# Binding a strand and a hydrophobic face of a transcriptional regulator

A phenylalanine sits at the centre of this site, on a β-strand surrounded by valines and leucines. The target is a transcriptional regulator, possibly a single domain of it, and the binder is an 83-residue minibinder. Every structure and outcome here is a computed view of the interface, not something measured at the bench.

Target sequence: MKLVLAVIQDADAPGLIRALSENAFEVTKLASTGGFLREGNTTLMIGVGDERLAELKRIVAQACRSRTRLVTPGMPVGEQAETLINEPVEVPVGGAVMFVLGVDEFVRV

Starting binder: SRRRERETYTVVRRNARGEEVTADIRLRRDGDRLRAEVTLRAGDRKLTVKGDSRDPDMSIEAFAELVEAALDALVELFDRMFR

Modelled complex:
Amino acid sequence: MKLVLAVIQDADAPGLIRALSENAFEVTKLASTGGFLREGNTTLMIGVGDERLAELKRIVAQACRSRTRLVTPGMPVGEQAETLINEPVEVPVGGAVMFVLGVDEFVRV
Amino acid sequence: SRRRERETYTVVRRNARGEEVTADIRLRRDGDRLRAEVTLRAGDRKLTVKGDSRDPDMSIEAFAELVEAALDALVELFDRMFR
Repeated sequence: MKLVLAVIQDADAPGLIRALSENAFEVTKLASTGGFLREGNTTLMIGVGDERLAELKRIVAQACRSRTRLVTPGMPVGEQAETLINEPVEVPVGGAVMFVLGVDEFVRV
Repeated sequence: SRRRERETYTVVRRNARGEEVTADIRLRRDGDRLRAEVTLRAGDRKLTVKGDSRDPDMSIEAFAELVEAALDALVELFDRMFR
């Protein structure tokens, strides 16, 4: 049995949680973090049997791979700021880190 | 050989009881993988965890941000494991 902490961007959390639930993984959402002008991160705690760890890693990688998305930055600051909209920008999204706990000798050699 | 493909540093957090928890963070790139080793310490207690990412498009800087975003959760886990 392993405990996995998966750290991902907030944007990927709903899709990953859905994919994990659909595949019968037990997931607990922990804290989300975010900074000024920075997208927040979500940490998930996932209990998994050793035999399913590779499947879990695959699901996370597919849901959270680094990629570029077009987003429209039409976020007015007050009602007078709508003149800054219309131009989609490419932003980097995705990425995941997984911490696998409870098996230290599993990664030997 | 890239010297920036390895970083080691320490971050201090506080747990829910106000106790200082130090996190020694070691990051390195290993081929297409980024690997992290985080050692949490408070008093005589220690927990070492290993993380990785097999995302070839991730920079070590983005990886570090994700590892550091995990620290509050890792500290919470550490606190629960040792009460």

That phenylalanine, target Phe99, meets Val38 and Val49 from the binder's sheet and Val67, Ala70 and Leu74 from its helix. The binder's fourth strand pairs with the backbone of target Met98 and Val100, and the following binder loop reaches target Ser66. Each design is compared with the parent sequence, meaning the best so far, and all substitutions are in the binder.

## The helix and the hydrophobic face

The first design makes Leu66→Phe and Val67→Met in the helix, and is expected to hurt greatly. In the parent, Leu66 lies against target Val7, Gly95, Ala96 and Val97, and Val67 against target Val97 and Phe99. The variant has no reliable predicted placement. Both side chains grow, so crowding is plausible, but neither can be singled out.

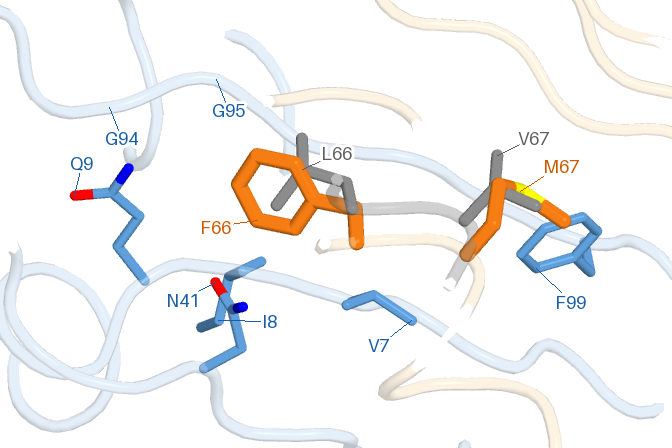
Leu66→Phe and Val67→Met near target Val7, Gly95 and Phe99, with old side chains in gray, new ones in orange and target residues in blue. These views use one predicted model apiece and draw its polar contacts as dashes; the description keeps to bonds found in a majority of the models.

Lys50→Tyr with Ala70→Ile is expected to hurt. Lys50, on the fourth strand, hydrogen-bonds through its backbone to target Val100, while the helix's Ala70 points its methyl group at target Val7 and Phe99. The new complex is too uncertain to read, although a branched isoleucine might hold the helix away from this surface.

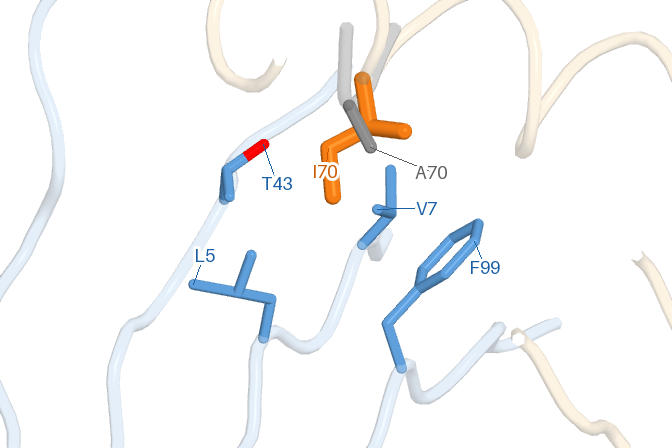
Ala70→Ile among target Leu5, Val7, Thr43 and Phe99.

Combining Val38→Gly in the third strand with Leu66→Gln is also expected to hurt. Glycine deletes a side chain that touches target Phe99, and glutamine brings a polar amide to the patch around target Val7 and Val97. Lost hydrophobic burial is a reasonable inference, though no dependable arrangement emerges to confirm it. The starting binder remains the parent sequence.

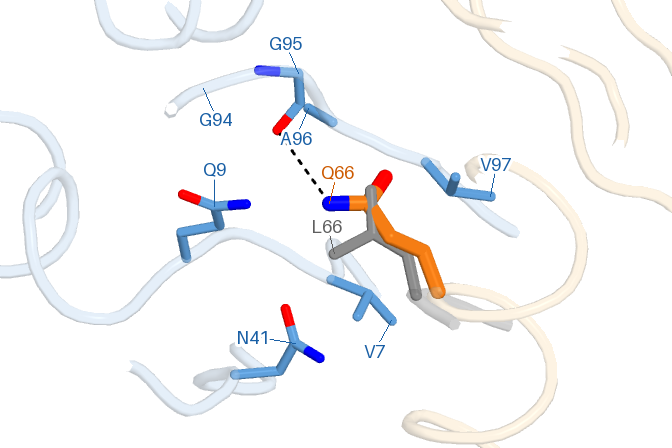
Leu66→Gln beside target Val7, Gly95, Ala96 and Val97.

## The paired strand and the adjoining loop

Asp30→Lys and Lys50→Pro together are expected to help. Position 30, on the second strand, has no consistent target contact before or after. Pro50 keeps the backbone hydrogen bond to target Val100, presumably through its carbonyl, since proline has no amide hydrogen. Elsewhere, binder Met81 gains contact with target Phe106. Proline may restrain the strand in a useful shape, but the two effects cannot be separated. Both substitutions enter the parent sequence.

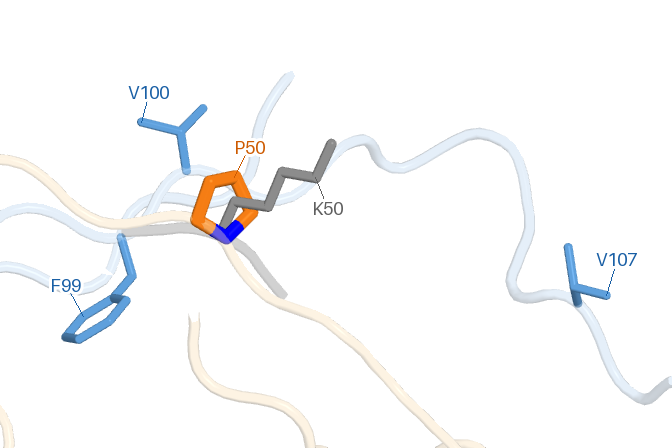
Lys50→Pro alongside target Phe99, Val100 and Val107.

A design with Asp55→Asn in the loop and Met81→Ile near the helix's end is expected to hurt. Asp55 hydrogen-bonds to both the backbone and the side chain of target Ser66, whereas Asn55 only rests against target Gly95. Ile81 merely grazes target Phe106 and Val109. Binder Leu66 also loses target Gly95, and binder Val67 loses target Val97, so the cost may be spread across the interface.

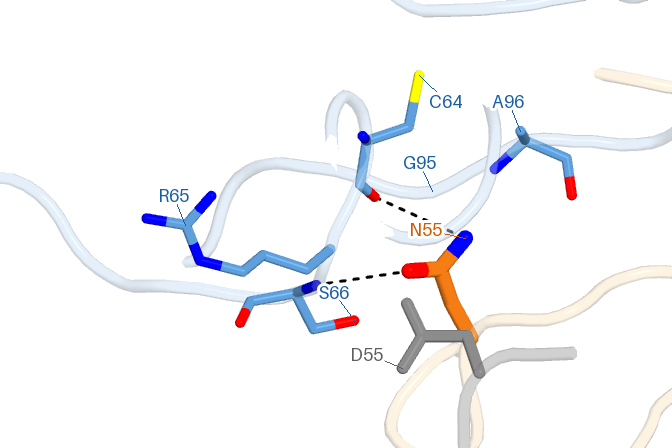
Asp55→Asn near target Arg65, Ser66 and Gly95.

With Gly51→Val and Glu76→Tyr, the change is expected to hurt severely. Gly51 lies in the paired strand, just brushing target Met98 and Phe99, while the helix's Glu76 has no regular target partner. The variant cannot be placed with confidence. One reading is that a side chain at position 51 obstructs the close approach of the strands.

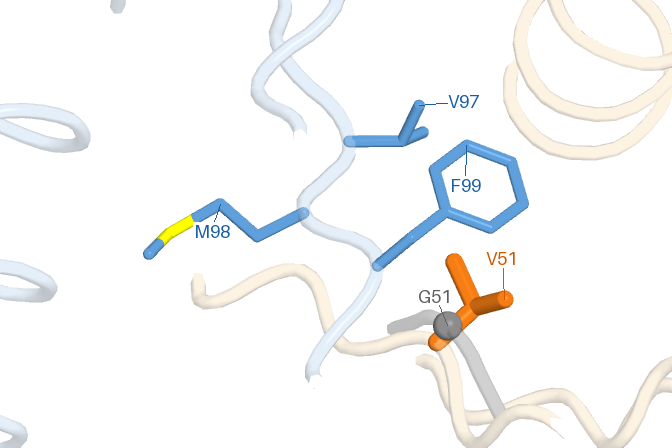
Gly51→Val next to target Val97, Met98 and Phe99.

Asp52→Glu with Phe82→Tyr is expected to make little difference. Glu52 preserves the backbone hydrogen bond to target Met98, an interaction that needs no particular side chain. At the helix's end, Tyr82 gives up only a faint contact with target Val107. Binder Leu66 loses target Gly95 without evident cost. Neither substitution is kept.

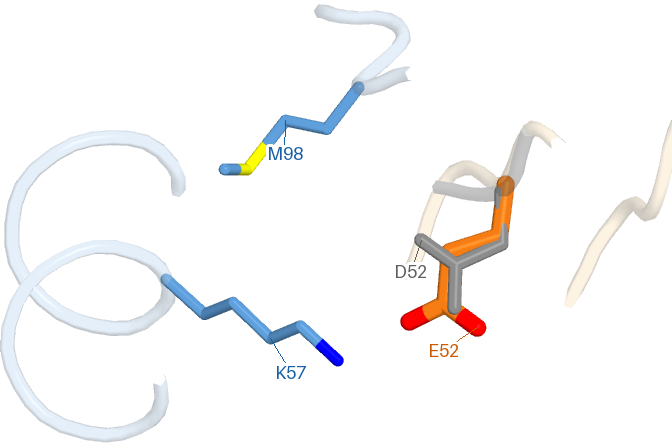
Asp52→Glu with target Lys57 and Met98.

## Side chains around the central patch

The pairing of Val49→Leu and Leu66→Tyr is expected to hurt. Tyr66 adds hydrogen bonds to target Gln9 and the Gly94 backbone but leaves target Ala96. On the fourth strand, Leu49 keeps target Leu101 and loses Phe99. Binder Asp55 loses its bond to the target Ser66 backbone, binder Val67 leaves target Val97, and binder Leu77 trades target Leu5 for Leu101. The new hydrogen bonds apparently do not repay the wider disturbance.

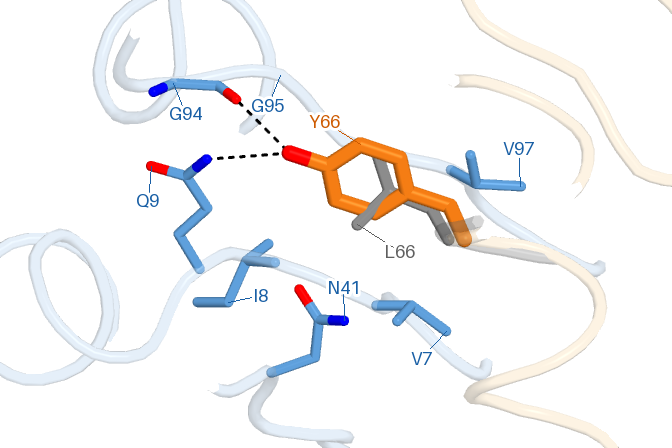
Leu66→Tyr among target Val7, Gln9, Gly94 and Val97.

Val67→Ile and Ala70→Ile, a helical turn apart, are expected to hurt a great deal. Both parent residues touch target Phe99, and Val67 also meets target Val97. No trustworthy complex is predicted for the variant. As with the earlier enlargements at these positions, the result suggests little spare room beneath the helix.

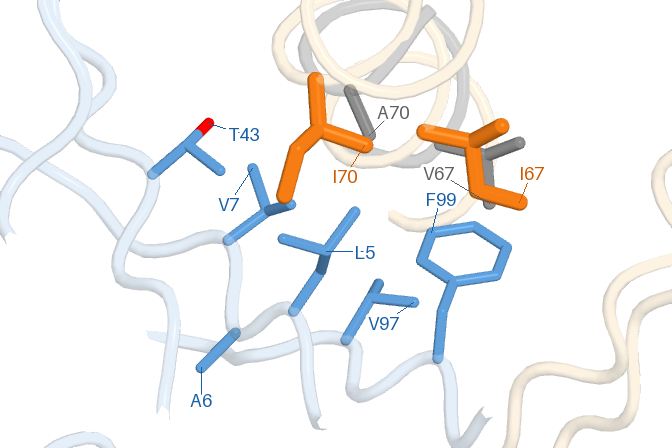
Val67→Ile and Ala70→Ile laid onto the parent's pose, near target Leu5, Val7, Val97 and Phe99.

For Val49→Thr plus Met81→Leu, the expected effect is about neutral. Threonine, similar to valine in shape but more polar, holds target Leu101 and lets go of Phe99. Leu81 only skims target Phe106, where methionine makes fuller contact. These contacts seem to have some latitude, and the parent sequence stays as it is.

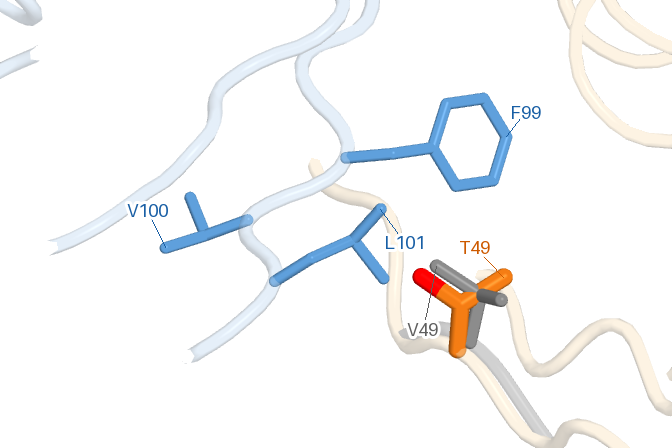
Val49→Thr beside target Phe99, Val100 and Leu101.

## The flanks of the helix

Asp55→Asn, this time with Ala69→Val in the helix, is expected to hurt. Asn55 keeps a hydrogen bond to target Ser66 but not the one to its backbone, perhaps because an amide is a poorer acceptor than a carboxylate. Val69 retains target Asn41 and adds Val7, and binder Ala73 gains target Leu5. Against those gains, binder Leu66 and Val67 lose target Gly95 and Val97, respectively.

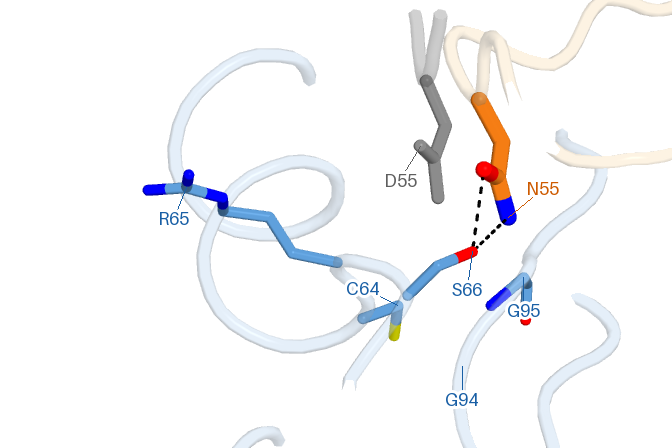
Asp55→Asn with target Cys64, Arg65, Ser66 and Gly95.

Two aromatic substitutions, Met58→Tyr in the loop and Leu77→Phe in the helix, are expected to hurt. Tyr58 keeps target Gly95 but not Ala96. Phe77 stays on target Leu3 and exchanges Leu5 for Leu101 and Phe106. Binder Val67 again parts from target Val97, which may mean that added bulk shifts the helix.

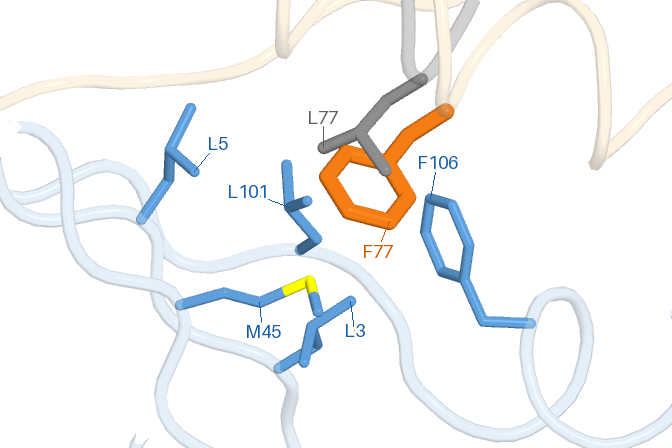
Leu77→Phe among target Leu3, Leu5, Leu101 and Phe106.

Introducing Arg13→Ile and Ala69→Met is expected to hurt. Position 13, on the first strand, makes no lasting target contact with either side chain. Met69 keeps alanine's contact with target Asn41 and extends to target Arg38, but binder Val67 loses target Val97. Reaching farther at the rim may come at the expense of central packing.

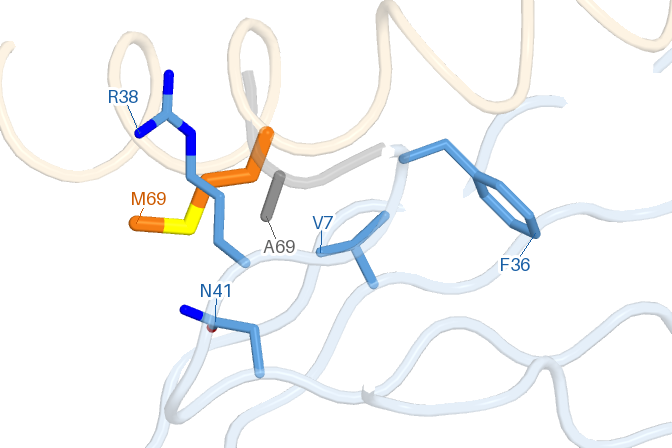
Ala69→Met near target Phe36, Arg38 and Asn41.

Leu66→Trp with Glu76→Asn is likewise expected to hurt. The large indole reaches target Leu37 and loses Ala96, while position 76 stays without a steady partner. Binder Glu68 gains target Phe36, but binder Val38 leaves target Phe99, and binder Asp55 loses its packing against target Ser66 and its bond to that backbone. Like tyrosine, tryptophan seems to fit only by unsettling other contacts.

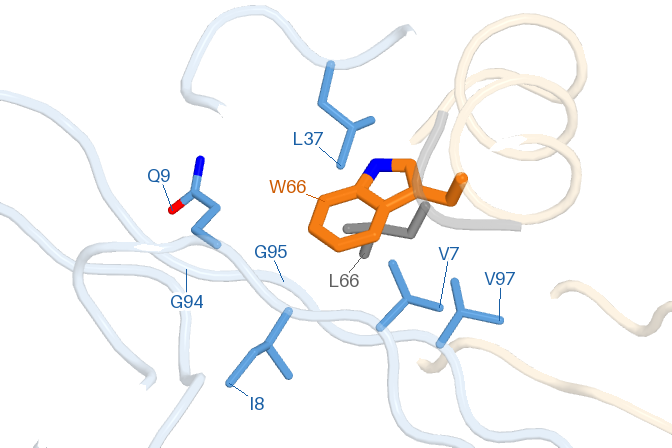
Leu66→Trp beside target Val7, Ile8, Leu37 and Val97.

A design carrying Met58→Leu and Ala69→Ser is expected to help. Ser69 still sits against target Asn41 and now hydrogen-bonds to it, while Leu58 keeps target Gly95 and releases Ala96. A hydroxyl suits the asparagine's amide and adds little bulk, which is an attractive explanation, although no design isolates it. Both substitutions join the parent sequence.

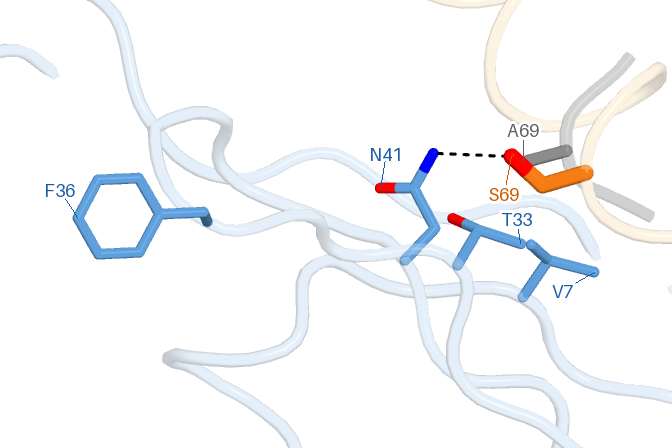
Ala69→Ser with target Val7, Thr33, Phe36 and Asn41.

Together, Val67→Phe and Ser69→Trp are expected to hurt badly. They replace the compact valine on target Val97 and Phe99 and remove the hydroxyl that bonds to target Asn41. The binder's position becomes uncertain, so new contacts cannot be assigned, but two large rings probably overfill the space.

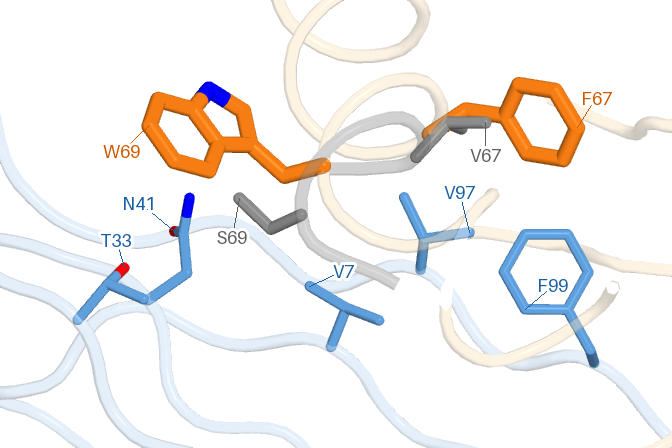
Val67→Phe and Ser69→Trp near target Asn41, Val97 and Phe99.

Pro56→Ala in the loop and Ala62→Arg in the helix are expected neither to help nor to hurt appreciably. Neither original residue holds a regular target contact, nor does Ala56. Arg62 forms hydrogen bonds to target Asn41 and the Gly94 backbone, while binder Leu58 loses target Gly95. The gains may be offset by that loss or by the cost of ordering a flexible arginine. These substitutions are not carried forward.

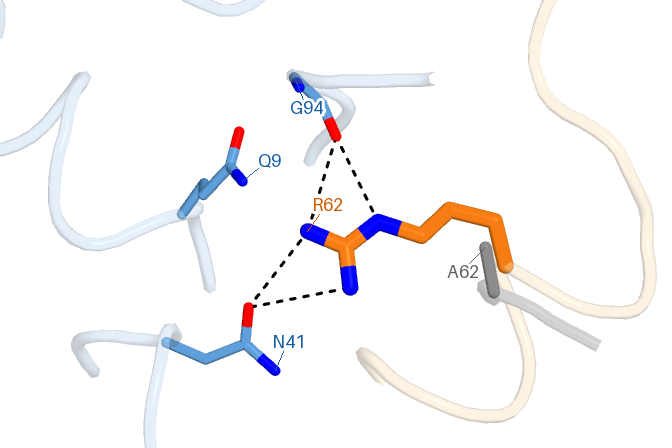
Ala62→Arg beside target Gln9, Asn41 and Gly94.

## The whole interface

The best design carries Asp30→Lys, Lys50→Pro, Met58→Leu and Ala69→Ser. It is predicted to be far better than the starting binder, and its interface is modelled with confidence.

Final binder: SRRRERETYTVVRRNARGEEVTADIRLRRKGDRLRAEVTLRAGDRKLTVPGDSRDPDLSIEAFAELVESALDALVELFDRMFR

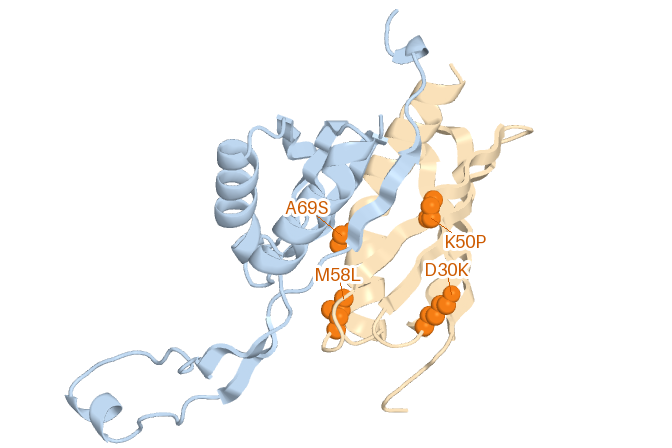
The final complex, with the target in pale blue, the binder in pale orange and side chains that differ from the start as orange spheres.

The predictions favor a binder that covers the target's hydrophobic face with closely fitting aliphatic side chains. Binder Val38, Val49, Val67, Ala70 and Leu74 surround target Phe99. Binder Leu66 spans target Val7, Ile8 and Gly95 through Val97, with binder Phe63 also on Val97. Farther along the helix, Leu77 covers target Leu3 and Leu101, and Met81 meets target Phe106.

Around that core, they favor backbone pairing and short polar side chains. Binder Asp52 pairs with the target Met98 backbone, where glutamate also serves. Binder Ser53 bonds to the target Ala96 backbone, Asp55 to target Ser66, and Ser69 to target Asn41. Binder Lys30, Pro50 and Leu58 belong to favored pairs, but their separate contributions are unresolved, and the bond from Pro50 to target Val100 is not among the final design's steady contacts.

The substitutions to avoid, bearing in mind that each comes with a partner, are aromatics or glutamine at binder position 66, larger residues at 51, 67 and 70, hydrophobic residues bigger than alanine at 69, and asparagine at 55. The predictions favor keeping the helix seated, with binder Val67 against target Val97, over collecting extra contacts at the rim.